Side-chain replacements in a nanobody against a bacterial pyrophosphokinase

The target was bacterial 2-amino-4-hydroxy-6-hydroxymethyldihydropteridine pyrophosphokinase, an enzyme of folate synthesis.

Target sequence: MMSSKIAISMGGNIGCVEDNFHIAVEALCRAGISMINVSPVFSTAPVDCPPGTPDFHNAALTACCTMAPLELLDLCKQLEYAAGRPECYPRNAPRPLDLDIILYGDLVFEHDRLQIPHPRALERRFVLEPLAAIAPEWIFPTTGLTVKQHFERLSMNR

Starting design, a 125-residue nanobody: QVQLVESGGGVVQTGDSLMLSCTVSGHISIIYAAGWFRQTPRKQREFVAAITWESGRTIYGNSVKGRFTVSRDNAKNMVYLRMNSLKPEDTAVYFCAVTLIDVPDLGDERFYIYWGQGTQVTVSS

Structure prediction before any mutation:
């Protein structure tokens, strides 16, 4: 059975965000996702937000996966739902857990429900910084550049 | 993906027994648990029973406890619901469904991602 190297971005700003990351990692492991490496958690103070707005937290993980891309998406959506049950949160509030598939081997995947590489990953410091901490040499197949190269480019444009 | 097909429904009399089957195919290894739910036209979908795929632990809804038994045969990729002492109140469309993760409440239908089409059970007086 073929496995692919995957990268997933984890995020949240409501509830027990780091506990939700831990729960998600354990659930991924039980589903057969292996060789999981998790980045440090990066926290960002909210800017231009009402007083009391919680900090944003982001991390990345890399792993090996034998699930097809859409199966992995279904698992991620279930984990997001489990962390953010609708009756526990306001209708327009951010979710307590976001899981985004960033890379799936060297696959370029286009589907109504899923694009890989993630279409906005290269514009997002909160994606690239955690991923660069654990997988700086991984390559975005759409550009041929490494995670580190993209993170450096994004940082220089500030 | 996981596909689910229910069978074994039909018309029976009060007090009868019936066994429903759910044939599970596709990517079986990602399944954490299978559940049975039922729907009448005027009620929200009701949890009936669930069984964890690997450990075989079972959970039952209060209205069926003691009368219904959920089981599975992992060699055949089948999930079963044996329904004893059937009552007219058990008349419904019965669905099997699966969840991929250990969830806080296996009786909450919103945690189930893949669903069968359903099979009708009708219990006459």
């Amino acid at each position: 059975m073929m496995s692919s190297k995957i990268a997933i971005s984890m995020g949240g700003n409501i509830g027990c965000v780091e506990d939700n990351f831990h729960i998600a990692v354990e659930a991924l492991c039980r589903a057969g996702i292996s060789m999981i490496n998790v980045s440090p958690v990066f926290s960002t103070a909210p800017v231009d937000c009402p007083p009391g707005t919680p900090d944003f937290h982001n991390a990345a993980l890399t792993a090996c996966c034998t699930m097809a891309p859409l199966e992995l998406l279904d698992l991620c959506k279930q984990l997001e739902y489990a962390a953010g049950r609708p009756e526990c949160y306001p209708r327009n509030a951010p979710r307590p857990l976001d899981l985004d598939i960033i890379l799936y081997g060297d696959l370029v995947f286009e589907h109504d429900r899923l694009q890989i590489p993630h279409p906005r990953a290269l514009e997002r410091r909160f994606v690239l910084e955690p991923l660069a901490a654990i997988a700086p040499e991984w390559i975005f197949p759409t550009t041929g550049l490494t995670v580190k190269q993209h993170f450096e480019r994004l940082s220089m444009n500030r | 993906q996981v596909q689910l097909v229910e069978s074994g429904g039909g018309v029976v009399q009060t007090g009868d027994s019936l066994m429903l089957s759910c044939t599970v195919s596709g990517h079986i290894s990602i399944i954490y648990a299978a559940g049975w739910f039922r729907q009448t036209p005027r009620k929200q979908r009701e949890f009936v029973a669930a069984i964890t795929w690997e450990s075989g632990r079972t959970i039952y809804g209060n209205s069926v406890k003691g009368r219904f038994t959920v089981s599975r045969d992992n060699a055949k990729n089948m999930v079963y619901l044996r329904m004893n002492s059937l009552k007219p109140e058990d008349t419904a469309v019965y669905f099997c469904a699966v969840t991929l993760i250990d969830v806080p409440d296996l009786g909450d239908e919103r945690f189930y991602i893949y669903w069968g089409q359903g099979t009708q059970v009708t219990v006459s007086s």

Numbering runs sequentially along each chain rather than by an antibody scheme. All structures and binding changes were computed, not measured, and reflect how a prediction model rated each interface.

The starting nanobody sat mainly against the target helix running through Glu71 to Ala82. In CDR3, Leu100 and Ile101 lay against target Leu75 and Leu79, respectively, while Thr99 and the loop's backbone hydrogen-bonded to target Gln78. Binder Arg110 and Phe111 met target Tyr81, and binder Tyr114 bonded to target Asp74. From CDR1, His27 and Ile30 rested on target Met67. Each mutant was made from, and compared with, the best design so far, called the incumbent.

1. Ile101→Val, in CDR3, was predicted to bind more weakly, and the starting design remained the incumbent. The isoleucine had nestled against target Gln78 and Leu79, with its backbone bonded to Gln78. Valine is one carbon shorter and may have filled that space less well, although the mutant could not be placed reliably enough to tell.

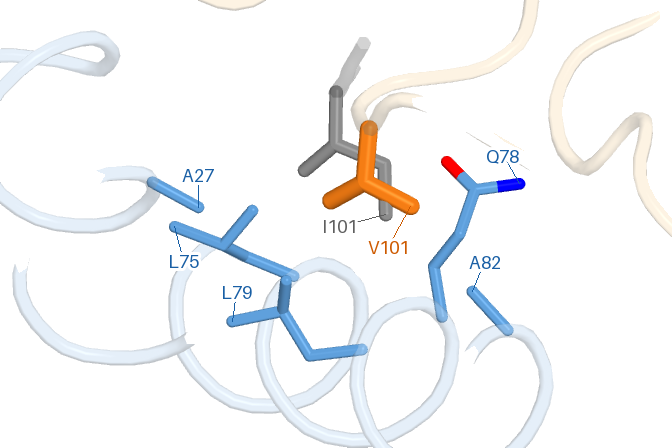
Ile101→Val near target Leu75, Gln78 and Leu79, with the old side chain gray, the new one orange and target residues blue. Each close-up shows one of several predicted models, with close polar atoms joined by dashes; the text follows the consensus of the predictions, so the two can differ.

2. Glu54→Asn + Arg110→Glu ranked worse and was dropped. Binder Glu54, in CDR2, had no consistent partner, whereas Arg110, in CDR3, had hydrogen-bonded to target Tyr81 and formed a salt bridge with target Glu87. A glutamate there could repel Glu87, but the mutant's position was uncertain and neither replacement was tested alone.

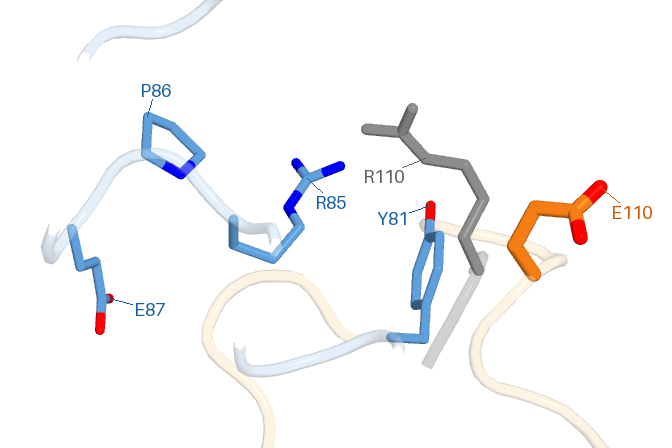
Arg110→Glu beside target Tyr81, Arg85 and Glu87.

3. With Asp105→Gly, the nanobody was predicted to bind more tightly, and this mutant became the incumbent. Neither residue at this CDR3 position held a lasting contact with the target. Elsewhere, binder Leu100 left target Asp74, and binder Ile101 lost its backbone bond to target Gln78. The contacts did not explain the gain; glycine may have let the loop adopt a more comfortable shape.

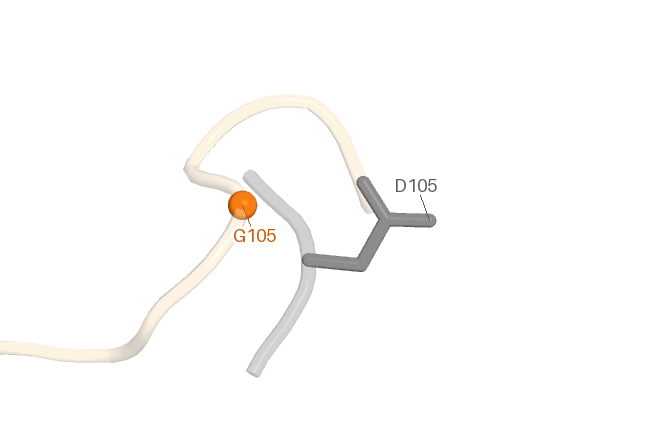
Asp105→Gly, with no target residue close enough to be drawn.

4. Ile30→Leu + Ile101→Val ranked far worse, so the incumbent stayed. In CDR1, Ile30 had touched target Met67 and Glu71, while binder Ile101 had lain against target Gln78 and Leu79. No dependable arrangement emerged for the mutant. Valine had already been unfavorable alone and probably contributed again, but the leucine's share was unknown.

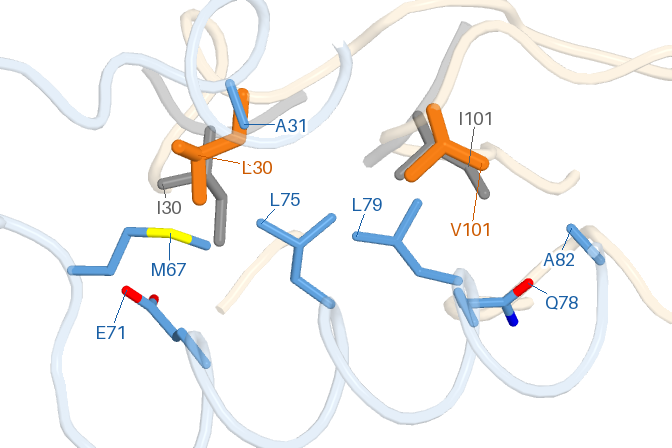
Ile30→Leu and Ile101→Val among target Met67, Glu71, Gln78 and Leu79.

5. Arg110→Tyr left predicted binding essentially unchanged and was not kept. In the incumbent, this arginine merely leaned on target Tyr81, without its original salt bridge. Tyrosine did likewise, and binder Asp108 gained contact and a hydrogen bond with the same target residue. An aromatic ring could apparently stand in for arginine, suggesting that the positive charge was dispensable.

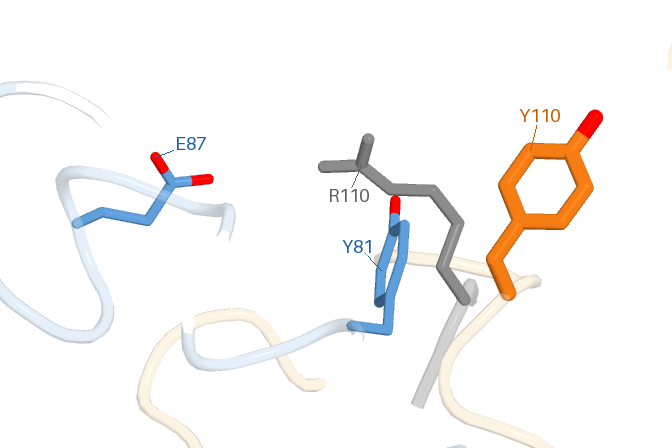
Arg110→Tyr with target Tyr81 and Glu87.

6. Thr99→Tyr + Arg110→Glu, both in CDR3, was predicted to bind far more weakly and was discarded. The threonine had hydrogen-bonded to target Gln78, and the arginine had lain along target Tyr81; the new contacts could not be assigned with confidence. A bulky tyrosine might crowd Gln78, and glutamate might cover an aromatic ring poorly, but the two effects could not be separated.

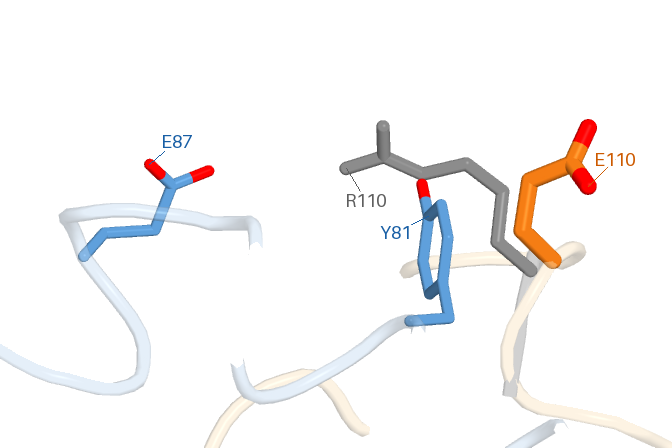
Arg110→Glu next to target Tyr81 and Glu87.

7. Ile113→Leu ranked far better and became the incumbent, carrying Gly105 with it. This CDR3 isoleucine had touched target Asp74 and Gln78; leucine kept only Asp74, and the nanobody shifted. Binder Ile30 and Leu100 now reached target Ala31, and binder Pro104 met target Cys88, while binder Gln1 and His27 let go of target Glu71. Leucine has the same size as isoleucine but branches farther from the backbone, so the gain plausibly came from a shape that allowed a different seating.

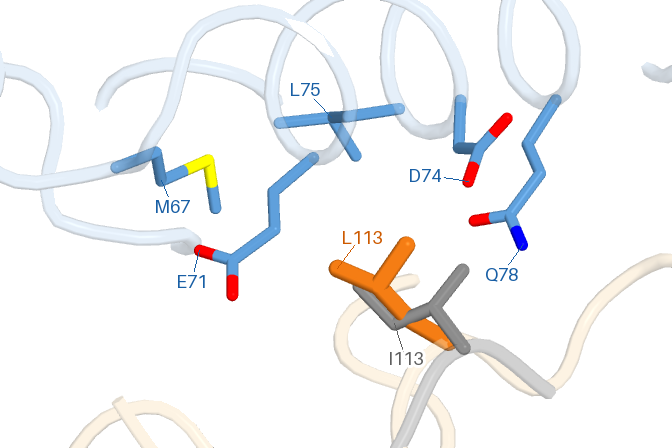
Ile113→Leu near target Asp74, Leu75 and Gln78, with the old binder laid onto the new pose.

8. Ile101→Leu + Pro104→His was expected to bind far more weakly and was set aside. Within CDR3, Ile101 had fitted against target Gln78 and Leu79, and Pro104 against target Glu87 and Cys88. The model found no convincing placement for the mutant. Altered branching could have spoiled the first fit, or losing proline could have loosened the loop.

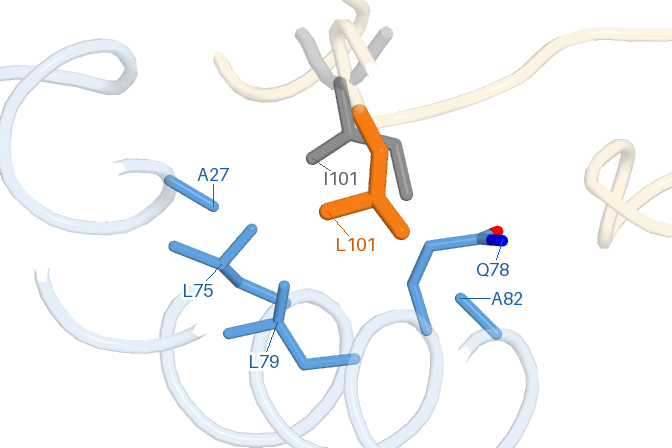
Ile101→Leu facing target Leu75, Gln78 and Leu79.

9. After Tyr114→Ile, at the end of CDR3, the design ranked far worse, and the tyrosine was retained. In the shifted seating it had rested against target Glu71 and hydrogen-bonded to it. Isoleucine has neither the reach nor the hydroxyl to serve that carboxylate, a likely reason for the loss, though the mutant's own contacts were unresolved.

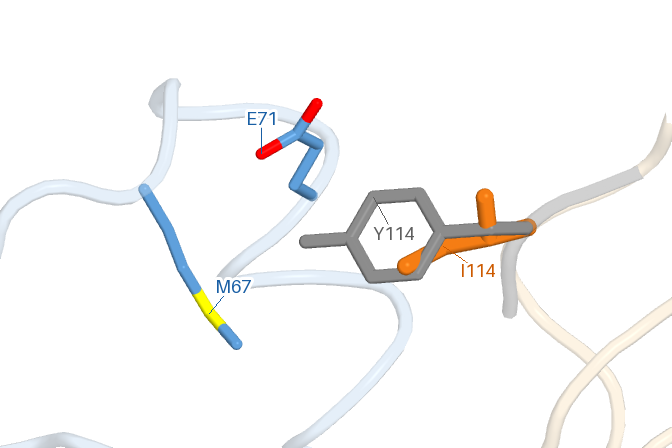
Tyr114→Ile by target Met67 and Glu71, with the mutant laid onto the earlier design's pose.

10. Tyr32→Arg + Phe111→Asp was predicted to bind far more weakly and was not adopted. In CDR1, Tyr32 had only grazed target Arg30, whereas arginine lay against target Arg30 and Ala31 and bonded to their backbone. In CDR3, Phe111 had covered target Tyr81, Ala82 and Cys88. Aspartate kept Tyr81 and the backbone bond to target Gln78, and added a salt bridge to target Arg85, but lost Ala82 and Cys88. The nanobody moved, regaining earlier bonds to target Glu71 while its Ile30 and Leu100 left target Ala31. The new polar bonds apparently could not repay the lost nonpolar contact and altered seating.

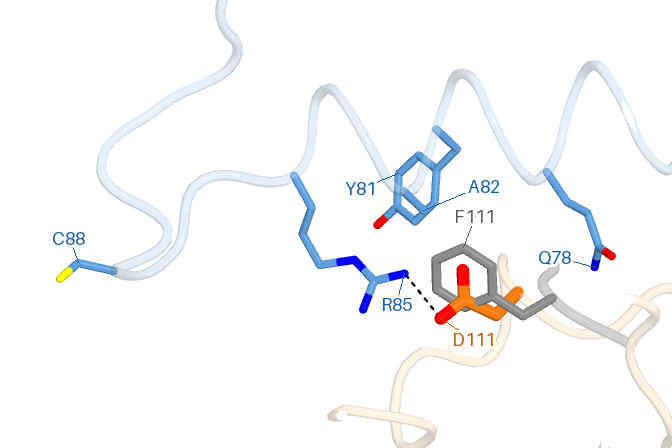
Phe111→Asp among target Tyr81, Ala82, Arg85 and Cys88.

11. Phe111→Asn ranked far worse, leaving the incumbent in place. With a small, neutral amide replacing the ring that had covered target Tyr81, Ala82 and Cys88, no trustworthy complex was obtained. This single replacement suggested that losing the large hydrophobic side chain was damaging in itself, even without adding a charge.

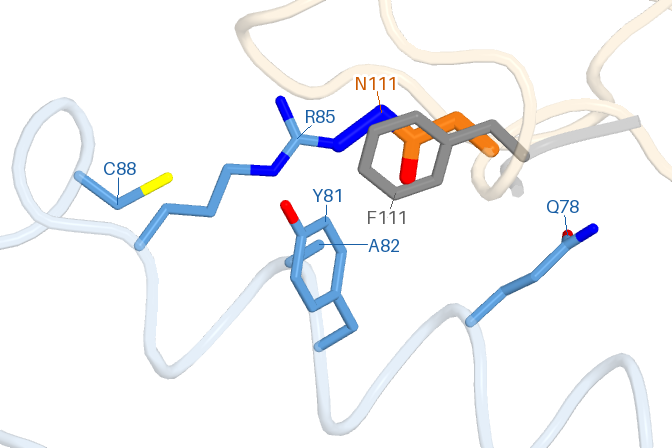
Phe111→Asn with target Gln78, Tyr81, Ala82 and Cys88.

12. For Ser29→Arg + Leu113→Phe, the prediction was much weaker binding, and neither was kept. Ser29, in CDR1, had just brushed target Arg30, and binder Leu113 had sat against target Asp74. The mutant's orientation was uncertain. The new arginine might have been repelled by target Arg30, or phenylalanine might have been too bulky for the leucine's place.

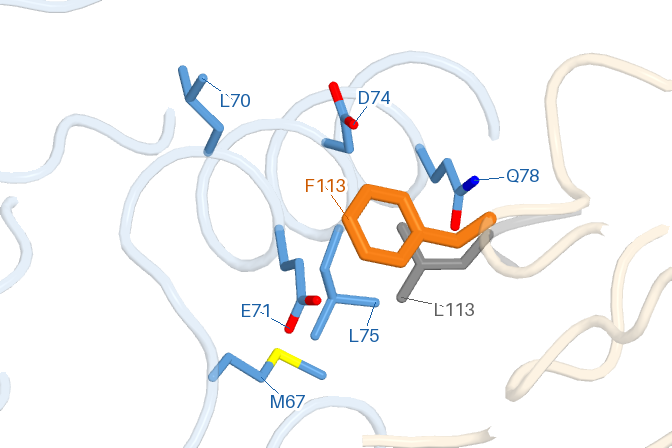
Leu113→Phe near target Glu71, Asp74 and Leu75, with the mutant overlaid on the earlier design's pose.

13. Leu113→Arg ranked far worse, so leucine stayed. Its neighbor, target Asp74, might seem to invite a salt bridge, yet the arginine mutant found no well-defined fit. Taken with isoleucine and phenylalanine, this suggested that the position depended on a particular size and shape more than on complementary charge.

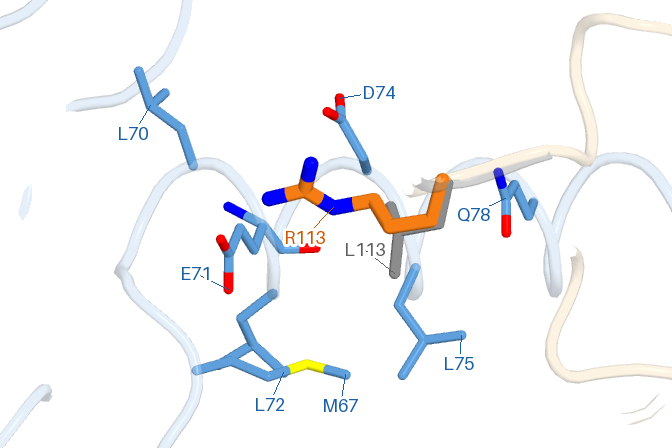
Leu113→Arg near target Glu71, Asp74 and Gln78, with the mutant superposed on the earlier design's pose.

14. Ile30→Val + Arg110→Phe was predicted to bind more tightly and became the incumbent. In CDR1, valine preserved the backbone bond to target Arg30 and the contact with target Ala31. Binder Arg110 had hydrogen-bonded to target Tyr81 but sat near the like charge of target Arg85. Phenylalanine gave up that bond, kept the backbone bond to target Gln78, and spread across target Lys77, Gln78 and Tyr81. Binder Phe111 also settled against Gln78, while binder Pro104 left target Cys88. Broader packing and relief of repulsion could explain the gain, but neither replacement was isolated.

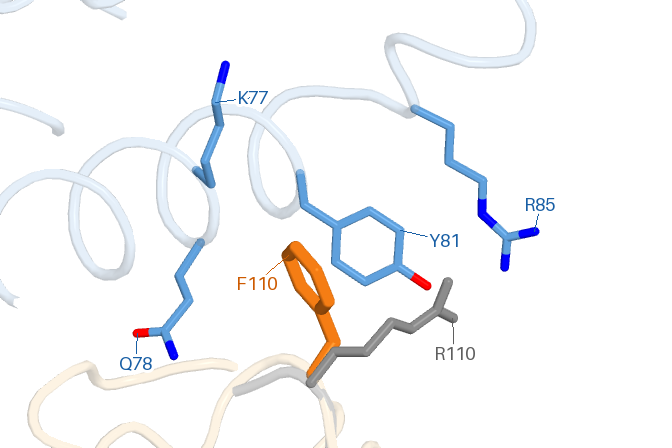
Arg110→Phe alongside target Lys77, Gln78, Tyr81 and Arg85.

15. Val30→Glu ranked far worse and was rejected. This CDR1 valine had rested on target Ala31, with its backbone bonded to target Arg30; the glutamate mutant could not be positioned reliably. Despite the nearby arginine, pressing a carboxylate against alanine would probably cost hydration and return little.

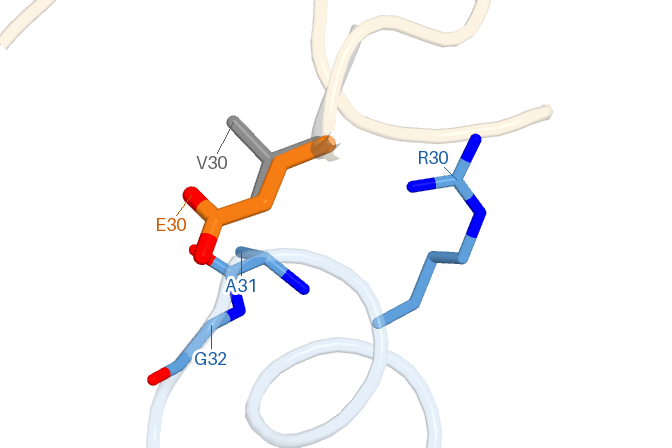
Val30→Glu by target Arg30, Ala31 and Gly32, with the mutant laid onto the earlier design's pose.

The best design overall was mutant 14, which carried Ile30→Val + Asp105→Gly + Arg110→Phe + Ile113→Leu and ranked far better than the start. Its interface was predicted with confidence.

Final sequence: QVQLVESGGGVVQTGDSLMLSCTVSGHISVIYAAGWFRQTPRKQREFVAAITWESGRTIYGNSVKGRFTVSRDNAKNMVYLRMNSLKPEDTAVYFCAVTLIDVPGLGDEFFYLYWGQGTQVTVSS

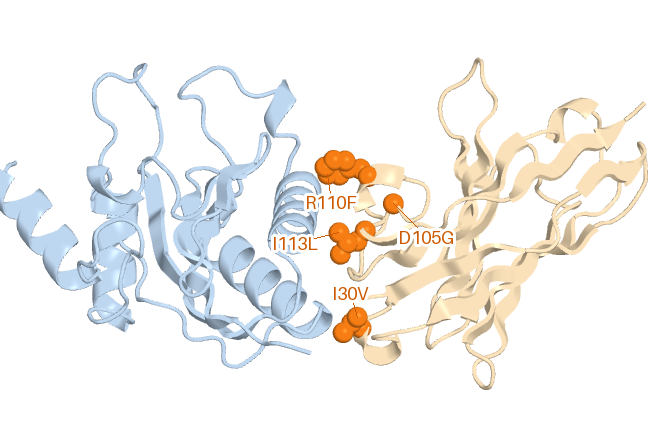
The whole final complex, with the target pale blue, the binder pale orange and side chains that differ from the start as orange spheres.

The predictions favored a binder that laid well-fitted hydrophobic CDR3 side chains along the target helix: Ile101 against target Gln78 and Leu79, Phe111 over target Tyr81 and Ala82, and Leu113 beside target Asp74. Binder position 110 accepted an aromatic ring against target Tyr81, and glycine was preferred to aspartate at 105. Hydrogen bonds joined the CDR3 backbone to target Gln78 and binder Tyr114 to target Glu71, while CDR1 offered its backbone to target Arg30 and a valine or isoleucine at 30 to target Ala31.

The predictions disfavored shortening binder Ile101, putting a small polar residue at 111, exchanging Tyr114 for isoleucine, or introducing glutamate at 30 or arginine at 113. Glutamate at 110 and bulky rings at 99 and 113 were also suspect, though tested only alongside other replacements. On this surface, an opposite charge nearby was a poor reason to give up a snug nonpolar contact.